# Designing a minibinder for a HicB antitoxin

The target is a type II toxin-antitoxin system HicB family antitoxin from Acidobacteriota.

Target sequence: MKKKLEYYLKLPYTLLVHRAADGVYEVSIAELDGCLSHGTTLEEALSMIEDAKRCWIEANLEAGDPIPKPDREYLTAMLELYDLHLARQQAV

Starting binder: QSFIERLKEKVKNGPSRDELDKKAEEFFAELGLELEVLQMPKGEGKTSIYILDDPNVTFGEFQKMRKVFPLYARLGEDAEEFLKNQ

Computed backbone of the complex, before any changes:
Amino acid sequence: MKKKLEYYLKLPYTLLVHRAADGVYEVSIAELDGCLSHGTTLEEALSMIEDAKRCWIEANLEAGDPIPKPDREYLTAMLELYDLHLARQQAV
Amino acid sequence: QSFIERLKEKVKNGPSRDELDKKAEEFFAELGLELEVLQMPKGEGKTSIYILDDPNVTFGEFQKMRKVFPLYARLGEDAEEFLKNQ
Repeated sequence: MKKKLEYYLKLPYTLLVHRAADGVYEVSIAELDGCLSHGTTLEEALSMIEDAKRCWIEANLEAGDPIPKPDREYLTAMLELYDLHLARQQAV
Repeated sequence: QSFIERLKEKVKNGPSRDELDKKAEEFFAELGLELEVLQMPKGEGKTSIYILDDPNVTFGEFQKMRKVFPLYARLGEDAEEFLKNQ
């Protein structure tokens, strides 16, 4: 688990930053659904997203759930899963 | 052969991360939104930071736009058919 965690932590995930109407910065990791942070400053929000990423990945590793990879690799994996799903349906 | 095989080829032969980031700025601009993109070193590659400071767009809408944008950028016209089957 520790080696797998470090592998994912190094991947170049995309960060999304949005400033809400009340001035709070909201950050997410685009490829990791539900991996969110916020802060009253951009620096705080960006610092907090790194902790959120670690927690997100640790929880999914412990659950045995798949962990998405960034962008192109994510799309390739989604298409391969979709292809396998279609093949299973047609095999009936 | 099939639709899925054509999509796999488009993803494999599609734009690089740098090209996608540039296209993202254009995509958001066509929607009337000013996206700022920063890049920082990460491991052996780089990570992208997409910044949208616009009170008329919710965070949820921003996340949704970012989720579908790479599909359109890589799959073009086939993106709508793929999304319809999700």

All structures and binding effects here are computed by a model rather than measured.

## The target's helical face and strand edge

The first candidate changes the starting binder, our initial reference, by K to R at position 8, G to Q at position 43 and R to Q at position 74. K8 lies against target L79 and salt-bridges target D83, G43 has no steady contact, and R74 sits against target R72 and L75. Predicted binding is about the same, so the reference stays. R8 keeps the bridge, Q43 stays free, and Q74 still touches target L75. Removing the like-charge pairing with target R72 brings no net gain in this combination.

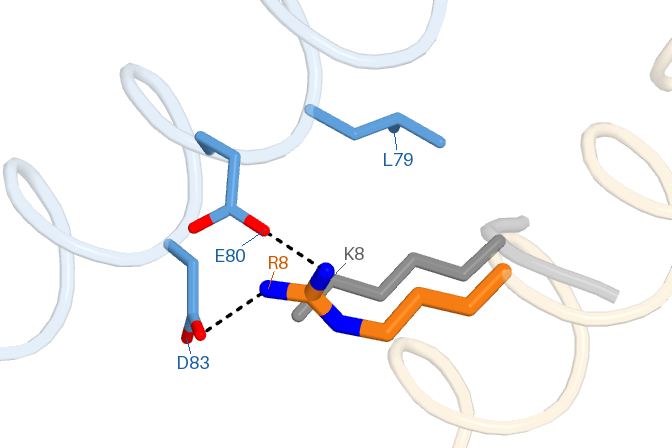
K to R at position 8 beside target L79, E80 and D83, with the old side chain gray, the new one orange and target residues blue. The close-ups each come from a single predicted structure, whose polar contacts are dashed; a bond that most other predictions lack is treated as absent in the text.

Next come Y to K at position 50, F to Y at position 59 and Q to V at position 86. Y50 pairs its backbone with target L15 and V17 while covering target T14 and L16. F59 rests on the target sheet at L16, H18 and E26 to S28, and Q86 grazes target M78 and Y82. The calculation strongly disfavors this candidate, and it is dropped. The model cannot place it reliably. A lysine over target L16 may be costly, but the replacements cannot be separated.

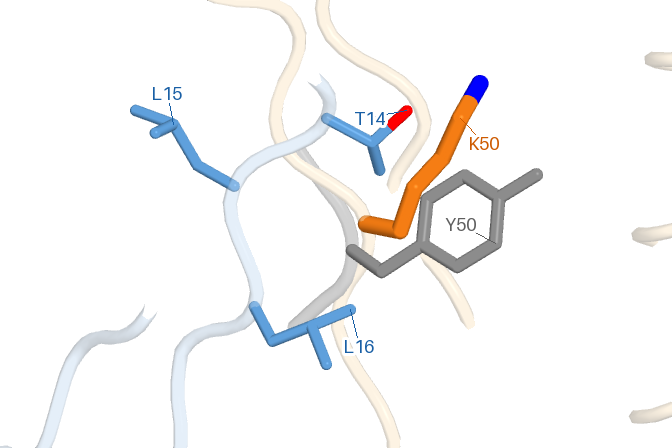
Y to K at position 50, laid onto the earlier design's pose, with target T14, L15 and L16.

Another candidate combines P to L at position 70, L to F at position 75 and N to Q at position 85. P70 only brushes target D71 and L75, the binder's L75 has no lasting contact, and N85 leans on target Y82. The set is predicted to boost binding and becomes the reference. L70 now meets target L75, F75 reaches target L79, and Q85 stays on target Y82. Fuller cover of the helix's hydrophobic face is the likely reason.

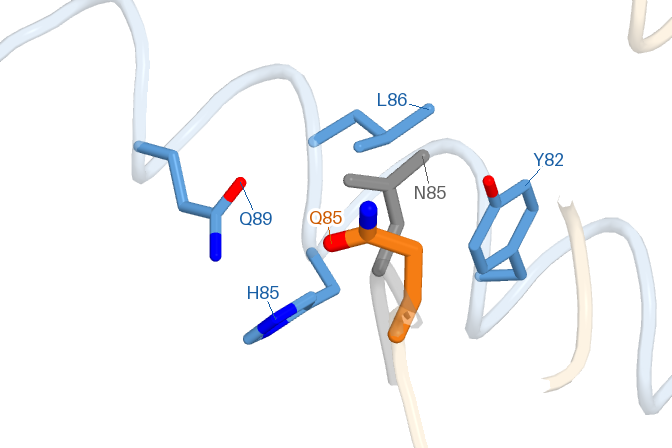
N to Q at position 85, with target Y82, H85, L86 and Q89.

L to K at position 31 alters a residue in the binder's second helix that has no steady target contact. It outperforms in silico and is carried forward. K31 is also free of the target, and although binder L70 gains target Y74, the contacts do not really explain the gain.

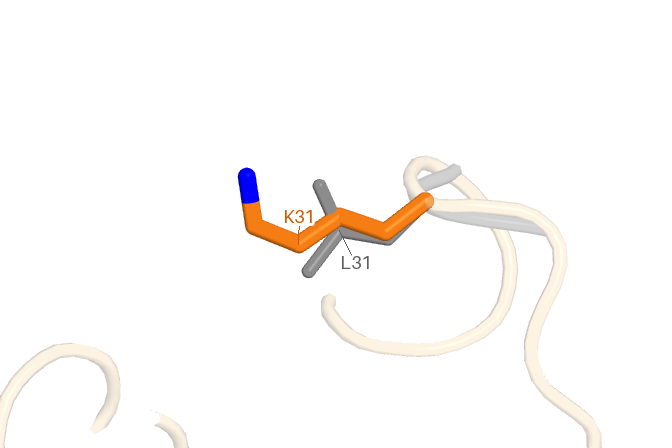
L to K at position 31, with no target residue near enough to draw.

## The sheet face and its polar rim

P to Q at position 15, L to Y at position 52 and F to L at position 59 come together. P15 grazes target R72, L52 pairs its backbone with target V17 and R19, and F59 covers the sheet. The model sees little difference, and the reference holds. Q15 has no steady partner, Y52 keeps the pairing and leans on target V17 and H18, and L59 loses target H18. Gains and losses may cancel.

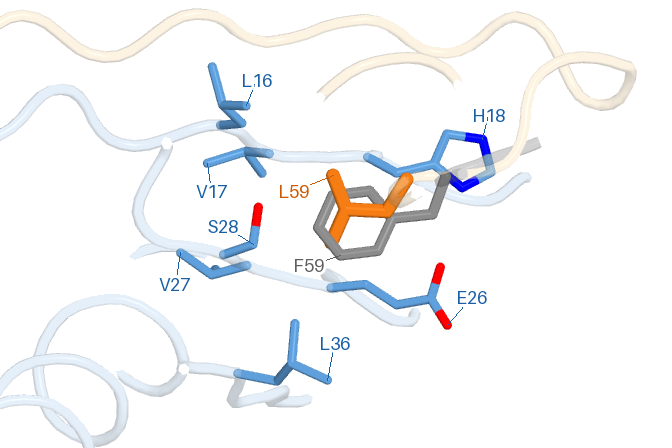
F to L at position 59, with target L16, H18 and E26 to S28.

Three arginines change next: R to L at position 17, R to S at position 66 and R to E at position 74. R17 hydrogen-bonds to the target's P12 backbone and salt-bridges its D71, R66 bonds to target T14 and lies across target L16, and R74 touches target L75. The candidate is far less likely to bind, by the model, and is discarded. Binder L17 and E74 lose steady contact, and S66 keeps only target L16. The shorter side chains probably cannot replace the arginines' reach and polar bonds.

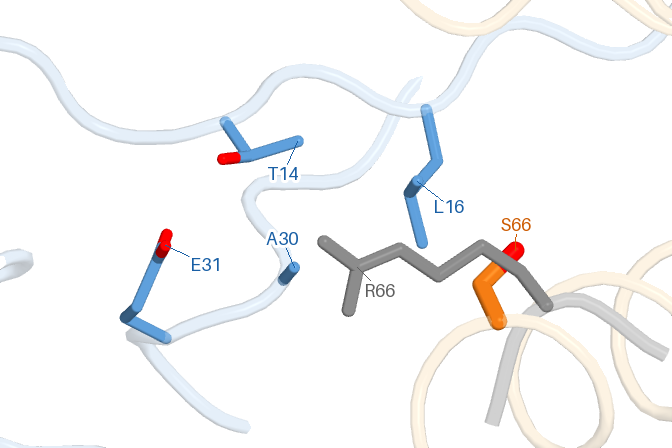
R to S at position 66, with target T14, L16, A30 and E31.

S to P at position 48 changes a strand residue whose backbone pairs with target L15. The calculation favors it, and it joins the reference. P48 preserves the pairing and adds contact with target T14. Proline can still accept a backbone hydrogen bond, and its ring may steady this end of the strand.

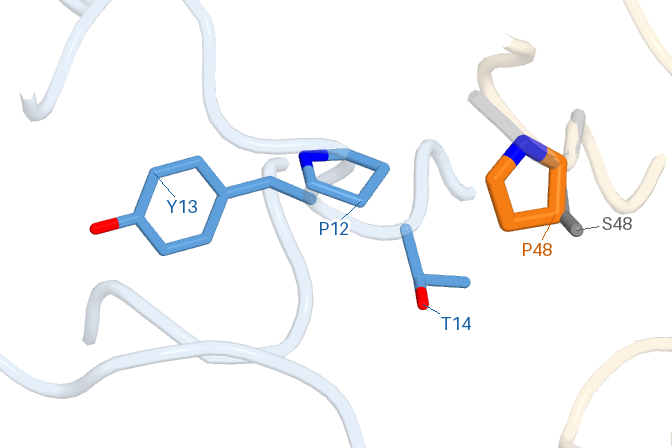
S to P at position 48, with target P12, Y13 and T14.

The next candidate carries I to T at position 49, R to S at position 66 and F to M at position 82. I49 rests on target L15, R66 on target T14 and L16, and F82 on target M78, L79 and Y82. It underperforms badly in silico and is set aside. T49 still touches target L15, but S66 loses target T14 and M82 retains only target Y82. Serine at 66 has now accompanied two large losses, which suggests the arginine matters, though thinner hydrophobic contact could also contribute.

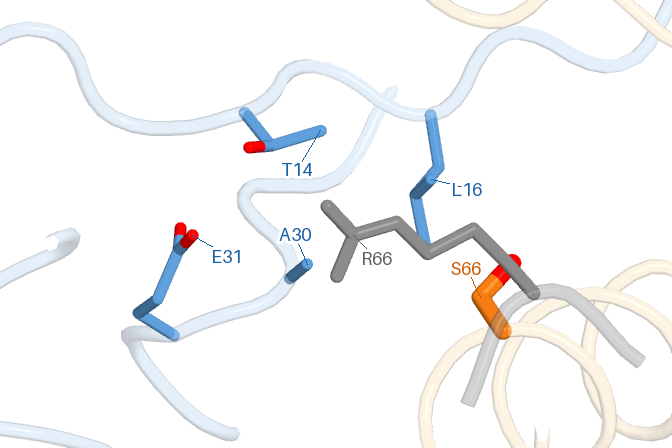
R to S at position 66, beside target T14, L16, A30 and E31.

## The binder's second and third helices

R to F at position 74 replaces an arginine that now salt-bridges target D71 and lies against target R72 and L75. The prediction hardly moves, so the reference stands. F74 touches target R72 and L75, while binder R17 takes up the bridge to target D71. Relief of charge repulsion may be offset by small losses elsewhere.

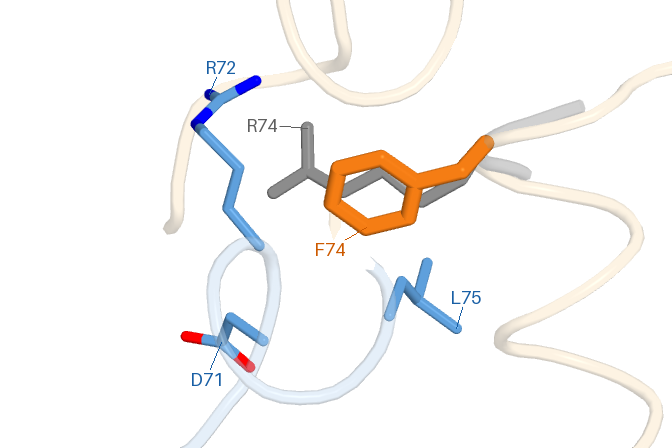
R to F at position 74, with target D71, R72 and L75.

E to K at position 30 reverses a charge that has no steady target partner. It is predicted to diminish binding and is not kept. K30 makes no contact either, and binder R66 even gains a bridge to target E31, so the contacts leave this loss unexplained.

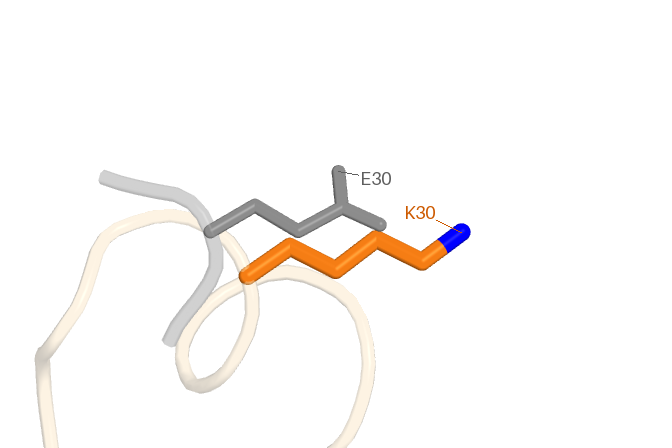
E to K at position 30, with no target residue within drawing range.

E to K at position 25 is then combined with P to S at position 48 and R to F at position 74. E25 has no steady contact, P48 engages target T14 and L15, and R74 meets target D71, R72 and L75. This candidate is more likely to bind, by the model, and becomes the reference. K25 stays free, S48 keeps the backbone pairing, and F74 covers target D71, R72 and L75, while binder R17 and L20 both engage target D71. Since F74 alone was neutral and proline earlier beat serine, the gain may come from K25 or from the combination.

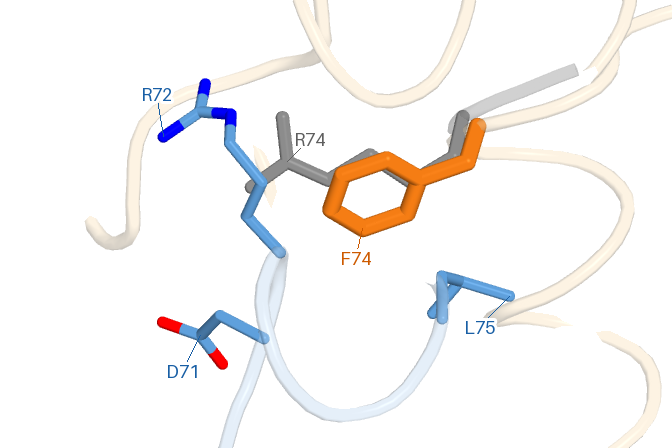
R to F at position 74, beside target D71, R72 and L75.

## The paired strand and its neighbors

Y to L at position 50 replaces the ring lying over target T14 and L16. Computed binding is essentially unchanged, and tyrosine stays. L50 makes the same side-chain and backbone contacts, so an aromatic ring seems unnecessary here.

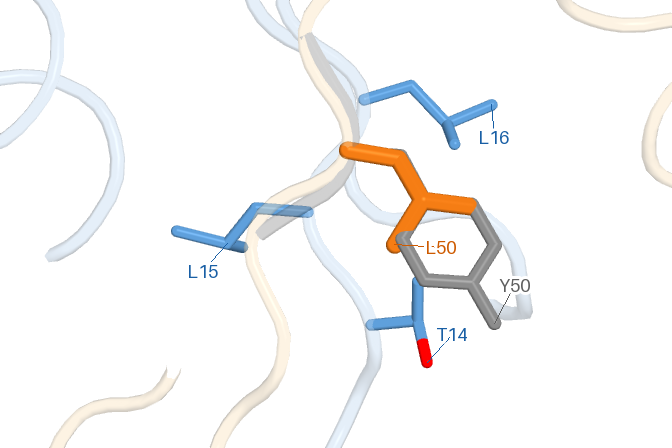
Y to L at position 50, with target T14, L15 and L16.

L to T at position 52 changes a residue that holds target V17 through its backbone. The result is neutral in silico, and leucine remains. T52 pairs with target V17 and R19 and touches target H18. As with tyrosine earlier, the backbone seems to matter more than the side chain.

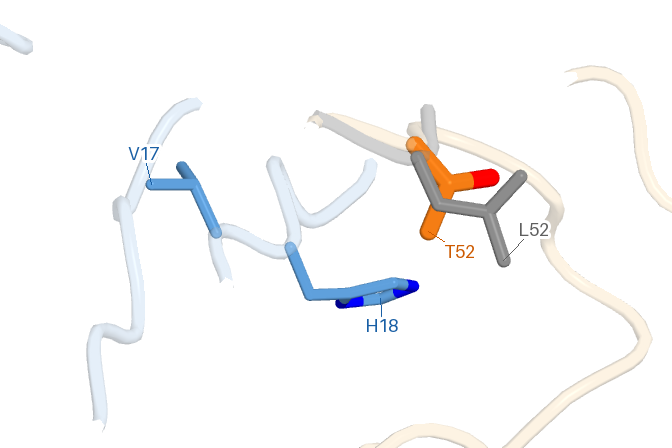
L to T at position 52, with target V17 and H18.

I to F at position 51, F to Y at position 59 and L to Y at position 70 follow. I51 touches target V17, F59 the sheet, and L70 target Y74 and L75. The calculation disfavors the set, and it is dropped. F51 adds target Y25, Y59 hydrogen-bonds to target S28 and the target's L16 backbone, and Y70 bonds to target D71 but leaves target Y74. The new bonds may not repay the cost of burying hydroxyl groups.

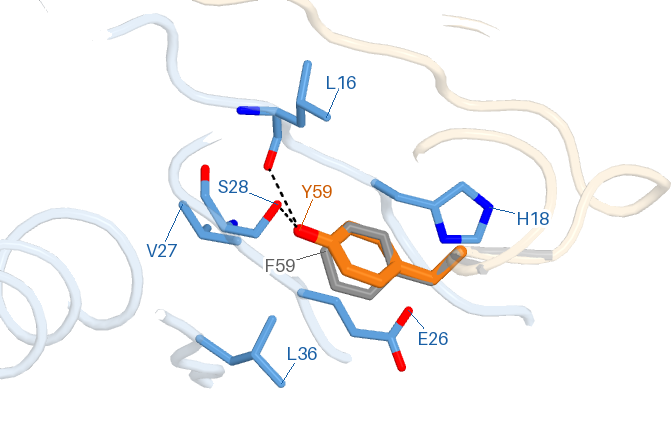
F to Y at position 59, with target L16, H18, E26 to S28 and L36.

## The binder's first helix and the target sheet

I to L at position 4 swaps isomers against target L79, Y82 and D83. The model has no clear preference, so isoleucine stays. L4 touches the same residues, suggesting that either aliphatic shape fits.

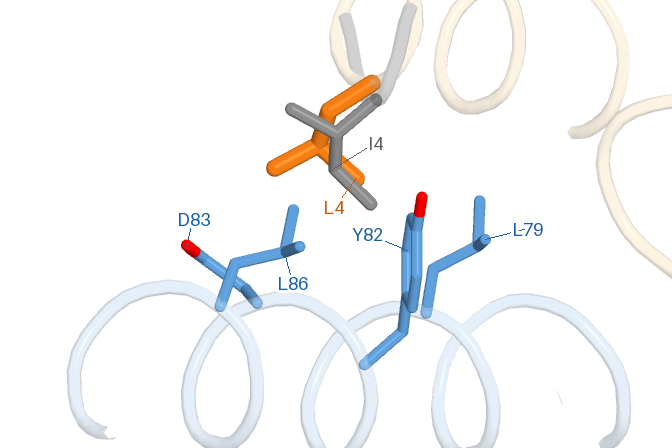
I to L at position 4, with target L79, Y82, D83 and L86.

Another candidate makes V to F at position 11, I to G at position 49 and V to D at position 57. V11 nestles against target R72 and L75, I49 against target L15 and L46, and V57's backbone bonds to target H18. It is predicted to diminish binding sharply and is rejected. The binder shifts: F11 and G49 only skim the target, D57 moves to target A21, and K8 loses its bridge to target D83. Crowding at 11 and a flexible, stripped strand at 49 are both plausible causes.

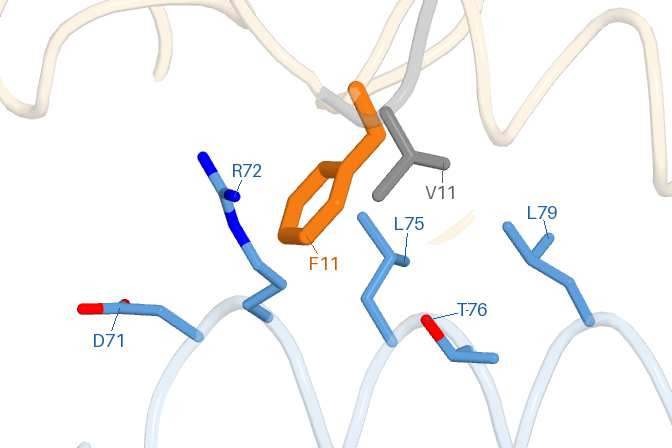
V to F at position 11, with target D71, R72, L75, T76 and L79.

F to Q at position 3, D to Q at position 53 and F to H at position 59 are tried together. F3 has no steady contact, D53 lies against target R19, and F59 covers the sheet. The candidate underperforms in silico, leaving the reference in place. Q3 stays free, Q53 keeps target R19, and H59 holds its patch and bonds to target S28. A more polar ring may suit the sheet less well, though binder I4 also loses target L79 and K8 its salt bridge.

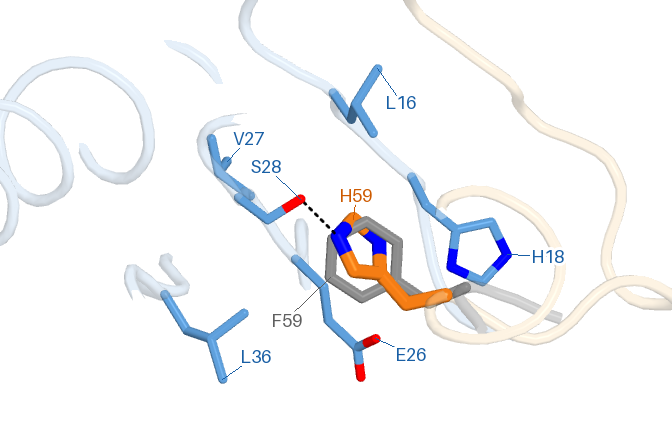
F to H at position 59, with target L16, H18, E26 to S28 and L36.

## The whole interface

The best design is the reference that introduced K25 and F74 and restored S48, and it also carries K31, L70, F75 and Q85. Its interface is modelled confidently, and it is far more likely to bind than the start, by the model.

Final binder: QSFIERLKEKVKNGPSRDELDKKAKEFFAEKGLELEVLQMPKGEGKTSIYILDDPNVTFGEFQKMRKVFLLYAFFGEDAEEFLKQQ

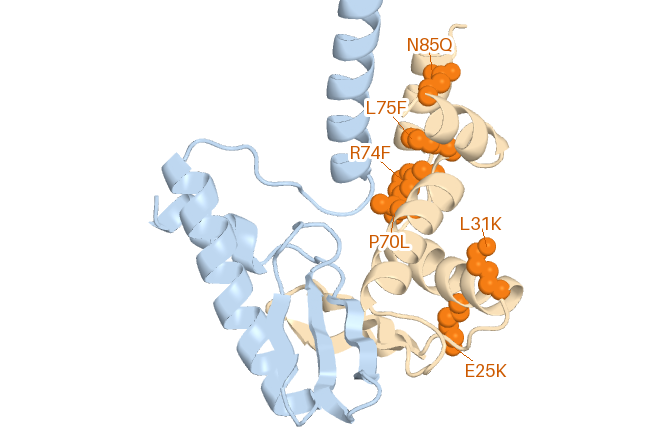
The final complex, with the target pale blue, the binder pale orange and side chains that differ from the start as orange spheres.

The predictions favor a binder strand at positions 48 to 52 paired with target L15 to V17, with hydrophobic side chains at 49 to 51 and more latitude at 52. Over the target sheet they favor nonpolar residues, here F59 and F62, flanked by R17 reaching target P12 and D71 and R66 reaching target T14 and E31. Against the target helix from R72 to D83, they favor aliphatic residues at 4, 7, 11 and 70, phenylalanines at 75 and 82, and a positive charge at 8, while 74 accepts several side chains.

The calculation disfavors candidates with serine at 66, glycine or threonine at 49, lysine at 50, a polar ring at 59 or extra bulk at 11, though each was tried only alongside other replacements. Charges away from the interface need individual checking, since lysine is predicted to help at 31 and to hurt at 30.